Shaping a minibinder against a bacterial gamma carbonic anhydrase family protein

The starting design is a helical minibinder of 68 residues that lies across loops, strands and a helix of its target, a bacterial protein of the gamma carbonic anhydrase family.

Target sequence: MVQRGDSRDVHYIKIGNKVNIQDGAVIHATYKKFPINIGNNVSIGHNAIVHGCTVHDNVLIGMGAIVMDDCVVESNTIIAAGAVVTQGTRVETGTIYAGIPARKVKDISQELISGEIERIANNYIKYSGWYKEKD

Starting design: QLSREEILEEFYVEARLLFADEDGDATREDLLEFLDSPEYRSFEAWLRRNLGEEGEAAIAEFEAEARR

Predicted structure:
């Protein structure tokens, strides 16, 4: 239920192009304090929570991950599944952040990130080499 | 709602992203390294807390497969 006169004060959610928001994900601005800005080519995984933060271009937010208020997720990054990016965190470009609280665990290339985002957008995953010997 | 298969797929994706060579698929060694990681532990906790029996079933299946 929307309160009267409040849309101009609270509801700044800006989302760019090629943004894939999977089932159960929640994108929410914090009233009067923390708008949502999401750039281009962003994948937001199942049941992820993106709250009151800025997410730049070419970002994968993993299944069940939480990005809290006042965070800045720089371009070309991955937030690993189940990670919690605590309030005010800046996620460094070209990296994976993982865990609770989320911390940098690996440097990654833009090509890997773009490939994963595109794979997810096609709504299909092909990982058969390990748990299938043949076929 | 997330299926067991979707959760399993995410385990393999996470193992690959975190531990495999950038251009390669995850190997059994990568899965075992993931199982020992704090990253797995936080995702495992989230699954148990949020998805109940489906999460627990997927965890059991992944752990059994990785150790086979």

Nothing here is measured: every structure and every effect on binding is predicted.

The binder's first helix supplies much of the interface. Its Glu14 hydrogen-bonds to the backbone of target Ala81, its Arg16 forms a salt bridge with target Glu116, and its Leu17 and Leu18 meet largely hydrophobic surface. From the third helix, Glu39, Phe43 and Trp46 reach the target around Ala98, Ala81 and Met63. Each step alters the working design, meaning the best design so far.

1. As far as binding the target goes, Glu22→Ser is predicted to be detrimental. Glu22, in a binder loop, hydrogen-bonds to the backbone and side chain of target Ser109 and rests against target Leu112. Serine, apparently too short to reach, makes neither bond, and the binder shifts.

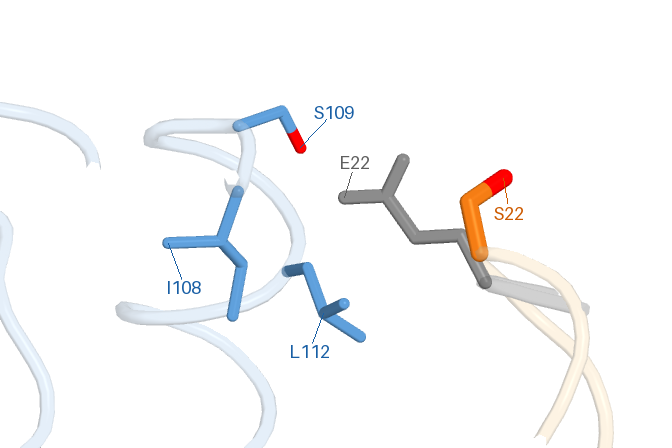
Glu22→Ser, with the old side chain in gray, the new one in orange, and target Ile108, Ser109 and Leu112 in blue. Dashes in these pictures mark polar contacts in a single prediction; some don't hold up in repeat predictions, and the text doesn't count them.

2. Predicted affinity following Thr27→Ser turns out lower. Neither residue at this loop position keeps a steady hold on the target, yet the binder moves and loses contacts elsewhere. Threonine's extra methyl group may help shape the loop, but direct contacts offer no explanation.

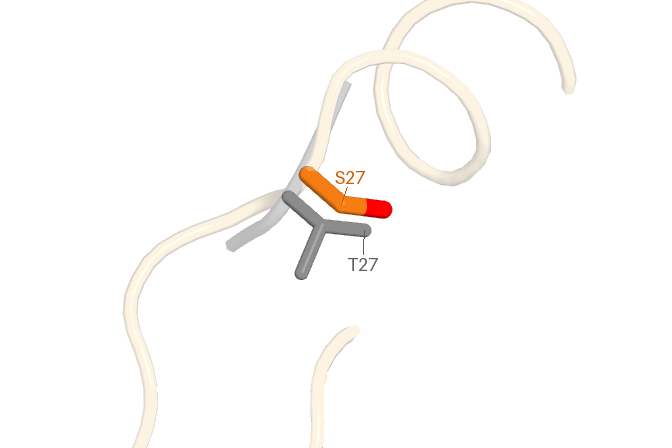
Thr27→Ser, with no target residue near enough to be drawn.

3. Trp46→Phe leaves the design about an equally good binder in the prediction. The smaller ring still covers target Asn47, Met63 and Gly64, but lacks the indole NH that bonds to the Gly64 backbone. The binder shifts and trades some contacts for others, which may balance out. The working design keeps tryptophan.

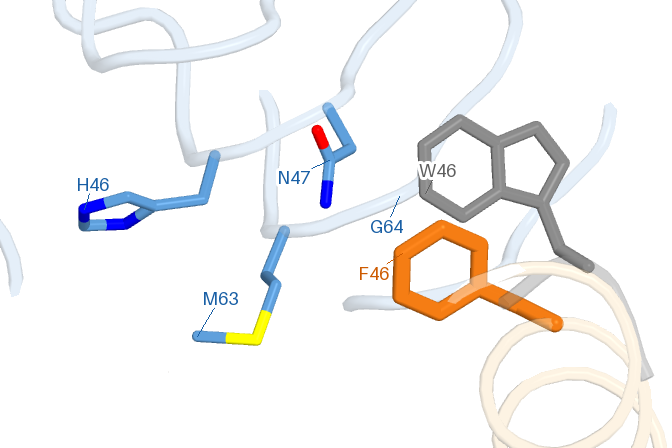
Trp46→Phe beside target His46, Asn47, Met63 and Gly64.

4. For modelled binding, Phe43→Tyr is detrimental. Both rings lie against target Met63 and Ala81, but contacts from the first helix fall away, including that of binder Glu10 with Ala81. The added hydroxyl may be awkward to accommodate on this nonpolar patch.

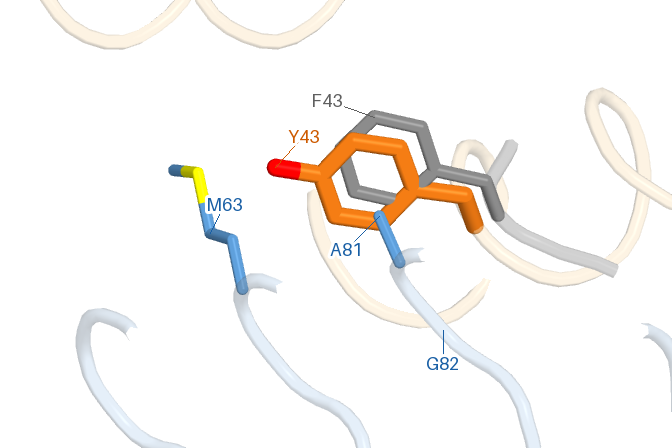
Phe43→Tyr beside target Met63, Ala81 and Gly82.

5. Computed affinity after Trp46→Ile comes out lower. Isoleucine touches target Gly64 and Gly82, but gives up Asn47, Met63 and the backbone hydrogen bond. Since phenylalanine also lacks that bond and is tolerated, the likelier cost is the missing flat aromatic face.

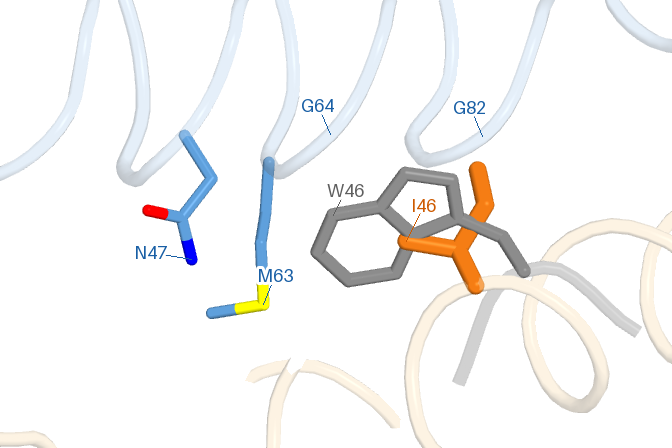
Trp46→Ile with target Asn47, Met63, Gly64 and Gly82.

6. Glu14→Ala and Leu18→Glu together leave a far weaker predicted binder. The design can no longer be placed on the target with confidence, so its new contacts are unknown. Alanine cannot supply the side-chain hydrogen bond to target Ala81, and glutamate brings charge where leucine meets target Ile96. Either or both could be responsible.

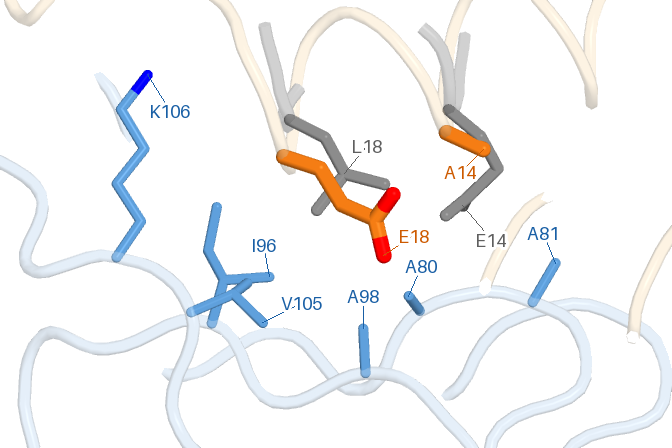
Glu14→Ala and Leu18→Glu with target Ala80, Ala81, Ile96, Ala98, Val105 and Lys106.

7. As far as predicted binding goes, Glu5→Arg with Glu14→Gln is beneficial. Arg5 grazes target Ile125, where glutamate has no steady partner. Gln14 retains the contacts with target Ala80 and Ala81, including the backbone hydrogen bond. A neutral amide is plausibly easier to bury there than a carboxylate, though neither replacement can be credited alone. Both enter the working design.

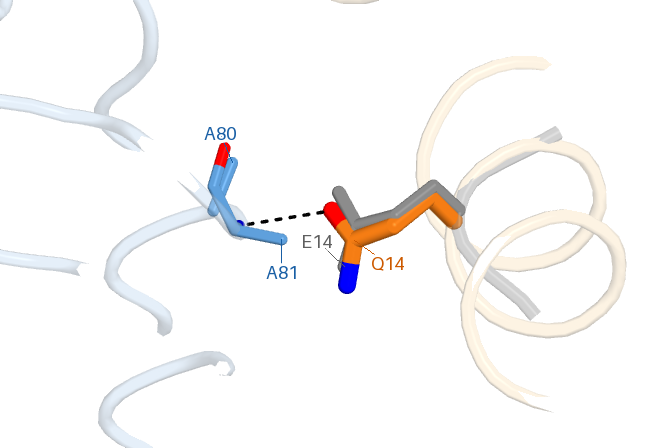
Glu14→Gln beside target Ala80 and Ala81.

8. Expected affinity following Leu2→Trp turns out far lower. Tryptophan keeps leucine's contacts with target His46 and Met63 and adds Asn47, while binder Trp46 loses touch with Met63. The two bulky rings may compete for one patch, although the contacts hardly explain so large a drop.

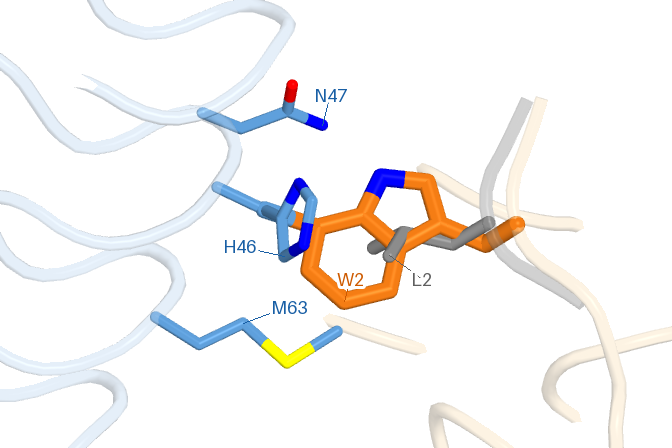
Leu2→Trp beside target His46, Asn47 and Met63.

9. Gln14→Glu with Arg28→His leaves the design a weaker binder in the model. Position 14 keeps its contacts but regains its charge. In the binder's second helix, Arg28 forms a salt bridge with target Glu133, whereas histidine only brushes target Tyr131. Because both changes could cost something, this step does not isolate the value of glutamine.

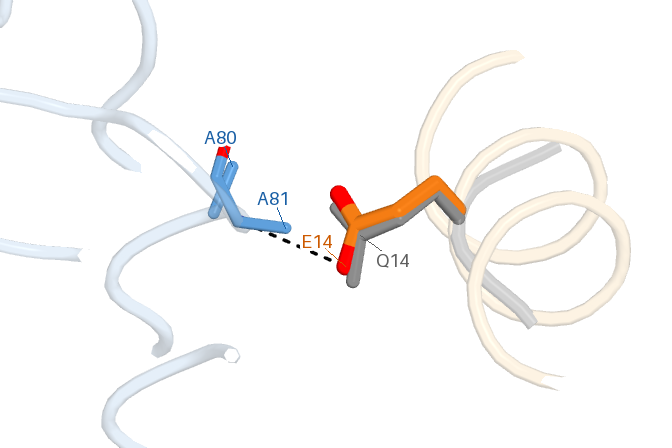
Gln14→Glu beside target Ala80 and Ala81.

10. For binding, Gln14→Tyr is predicted to be severely detrimental. Glutamine fits against target Ala80 and Ala81, but with tyrosine no reliable arrangement of the complex emerges. A large, rigid ring probably finds too little room so close to the target's backbone.

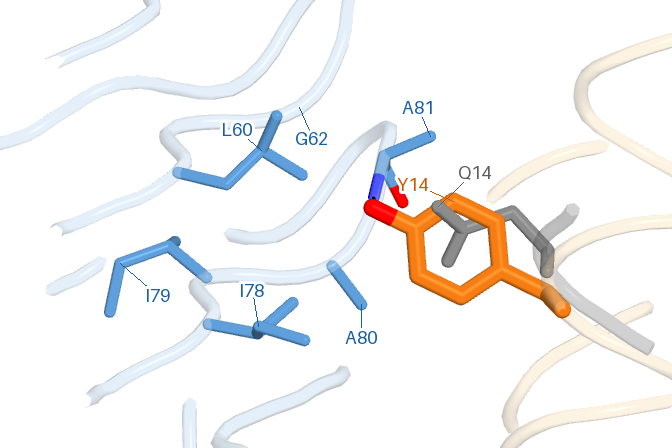
Gln14→Tyr with target Leu60, Gly62, Ile78, Ile79, Ala80 and Ala81.

11. Modelled affinity after Ala26→Glu and Glu65→Asp is lower. Ala26 lightly touches target Trp130 and Glu65 leans on target Tyr131, while neither new residue finds a steady partner. The binder shifts, and its Tyr12 and Val13 also lose contact with these aromatic residues. Loosening this region is a plausible cause, but the share of each replacement is unknown.

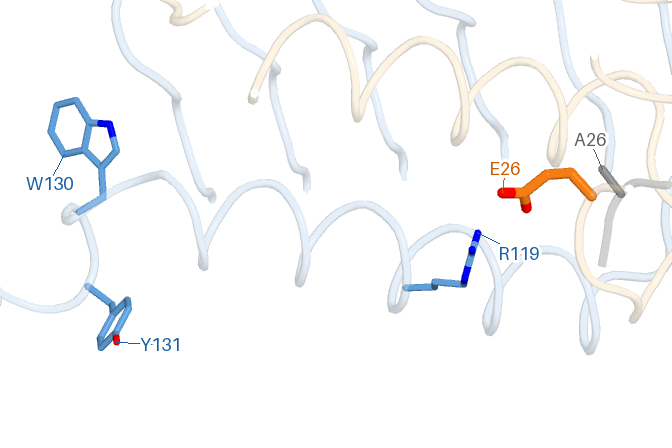
Ala26→Glu with target Arg119, Trp130 and Tyr131.

12. Arg28→Val is expected to leave a weaker binder. Valine touches target Lys134 but cannot replace the salt bridge to target Glu133. Histidine in step 9 loses the same bridge, and this single replacement strengthens the inference that a long, positive side chain is useful here.

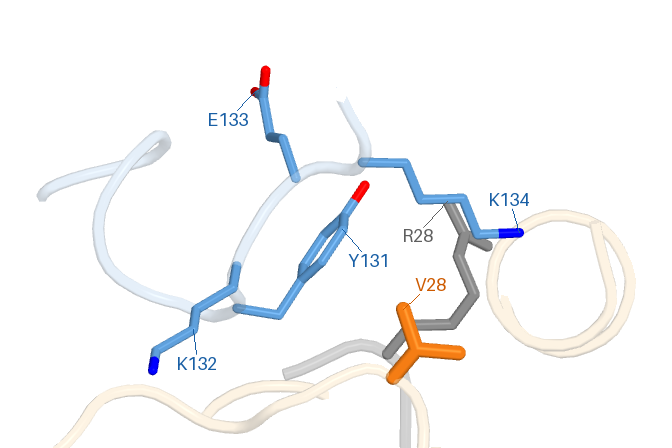
Arg28→Val with target Tyr131, Lys132, Glu133 and Lys134.

13. As far as computed binding goes, Gln14→Leu is detrimental. Leucine stays against target Ala80 but loses Ala81 and its hydrogen bond. As leucine is close to glutamine in size, the position seems to need a polar tip as well as a good fit.

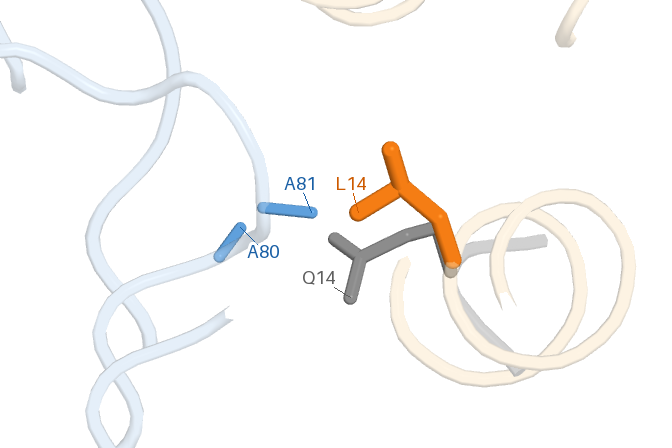
Gln14→Leu beside target Ala80 and Ala81.

14. Predicted affinity following Glu39→Ala turns out much higher. Glutamate presses against target Ala98 without a charged partner, whereas alanine just skims target Ala81, Ala98 and Gly99. Nearby, binder Ser42 gains a hydrogen bond to the backbone of target Gly82, which binder Phe43 now touches too. Removing bulk and charge probably lets the third helix settle closer, outweighing some contacts lost from the first. Ala39 joins the working design.

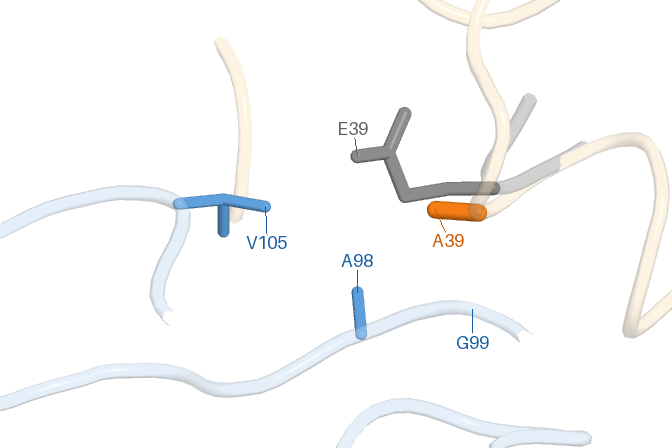
Glu39→Ala with target Ala98, Gly99 and Val105.

15. Val13→Ala with Phe43→Tyr leaves a much weaker binder by prediction. Ala13 rests on target Trp130 but drops valine's faint contacts with target Glu116 and Arg119. Tyr43 loses target Gly82, and binder Gln14 loses its hydrogen bond to target Ala81. This agrees with the poor showing of tyrosine in step 4, though alanine may add to the loss.

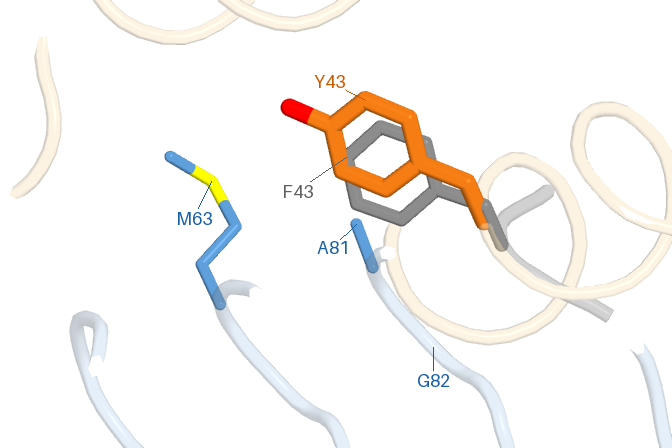
Phe43→Tyr with target Met63, Ala81 and Gly82.

16. For predicted binding, Trp46→Phe is beneficial. Phenylalanine keeps target Asn47 and Gly64 while releasing Met63, and binder Leu18 gains contact with target Val105 and a backbone hydrogen bond to target Lys106. Unlike in step 3, the tryptophan being replaced already lacks its bond to Gly64, so there may be less to lose. The same replacement can thus fare differently as its surroundings change. Phe46 is kept.

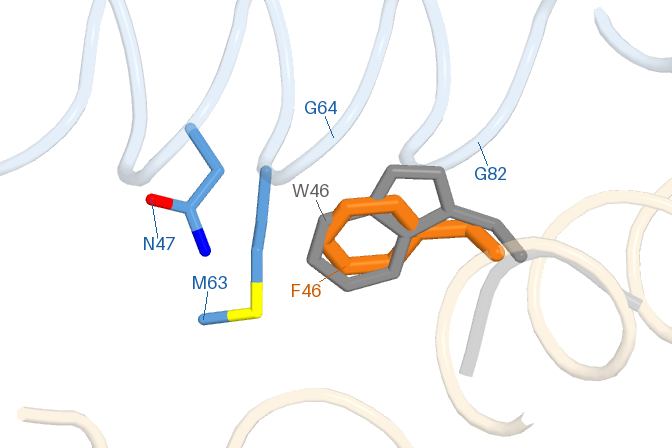
Trp46→Phe with target Asn47, Met63, Gly64 and Gly82.

The best design overall carries Glu5→Arg, Glu14→Gln, Glu39→Ala and Trp46→Phe. It is predicted to bind far better than the starting design, and its interface is modelled with confidence.

Final design: QLSRREILEEFYVQARLLFADEDGDATREDLLEFLDSPAYRSFEAFLRRNLGEEGEAAIAEFEAEARR

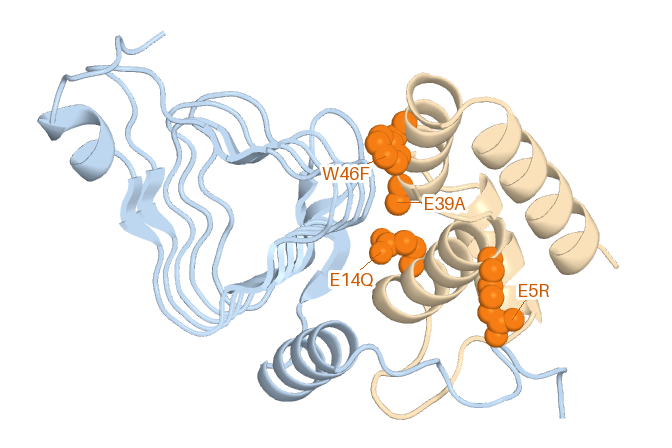
The final complex, with the target in pale blue, the binder in pale orange and the side chains that differ from the start as orange spheres.

The predictions favor a binder that fits closely against the small residues and exposed backbone of this target's loops. At binder position 14 they favor a medium-sized polar side chain that hydrogen-bonds to target Ala81, with glutamine in the best design and leucine and tyrosine doing worse. On the third helix they favor a small, uncharged alanine at 39, phenylalanine rather than tyrosine at 43, and an aromatic ring at 46, preferably phenylalanine once the other replacements are present.

Around this core, the predictions favor long polar side chains that reach their partners: binder Glu22 to target Ser109, and binder Arg28 to target Glu133. Binder Leu18 and Glu65 also hold contacts in the best design, though each is replaced only alongside another residue. The changes to avoid are bulky rings at binder positions 2 and 14, shortened side chains at 22 and 28, and serine for Thr27, which seems to matter even without steady contact with the target.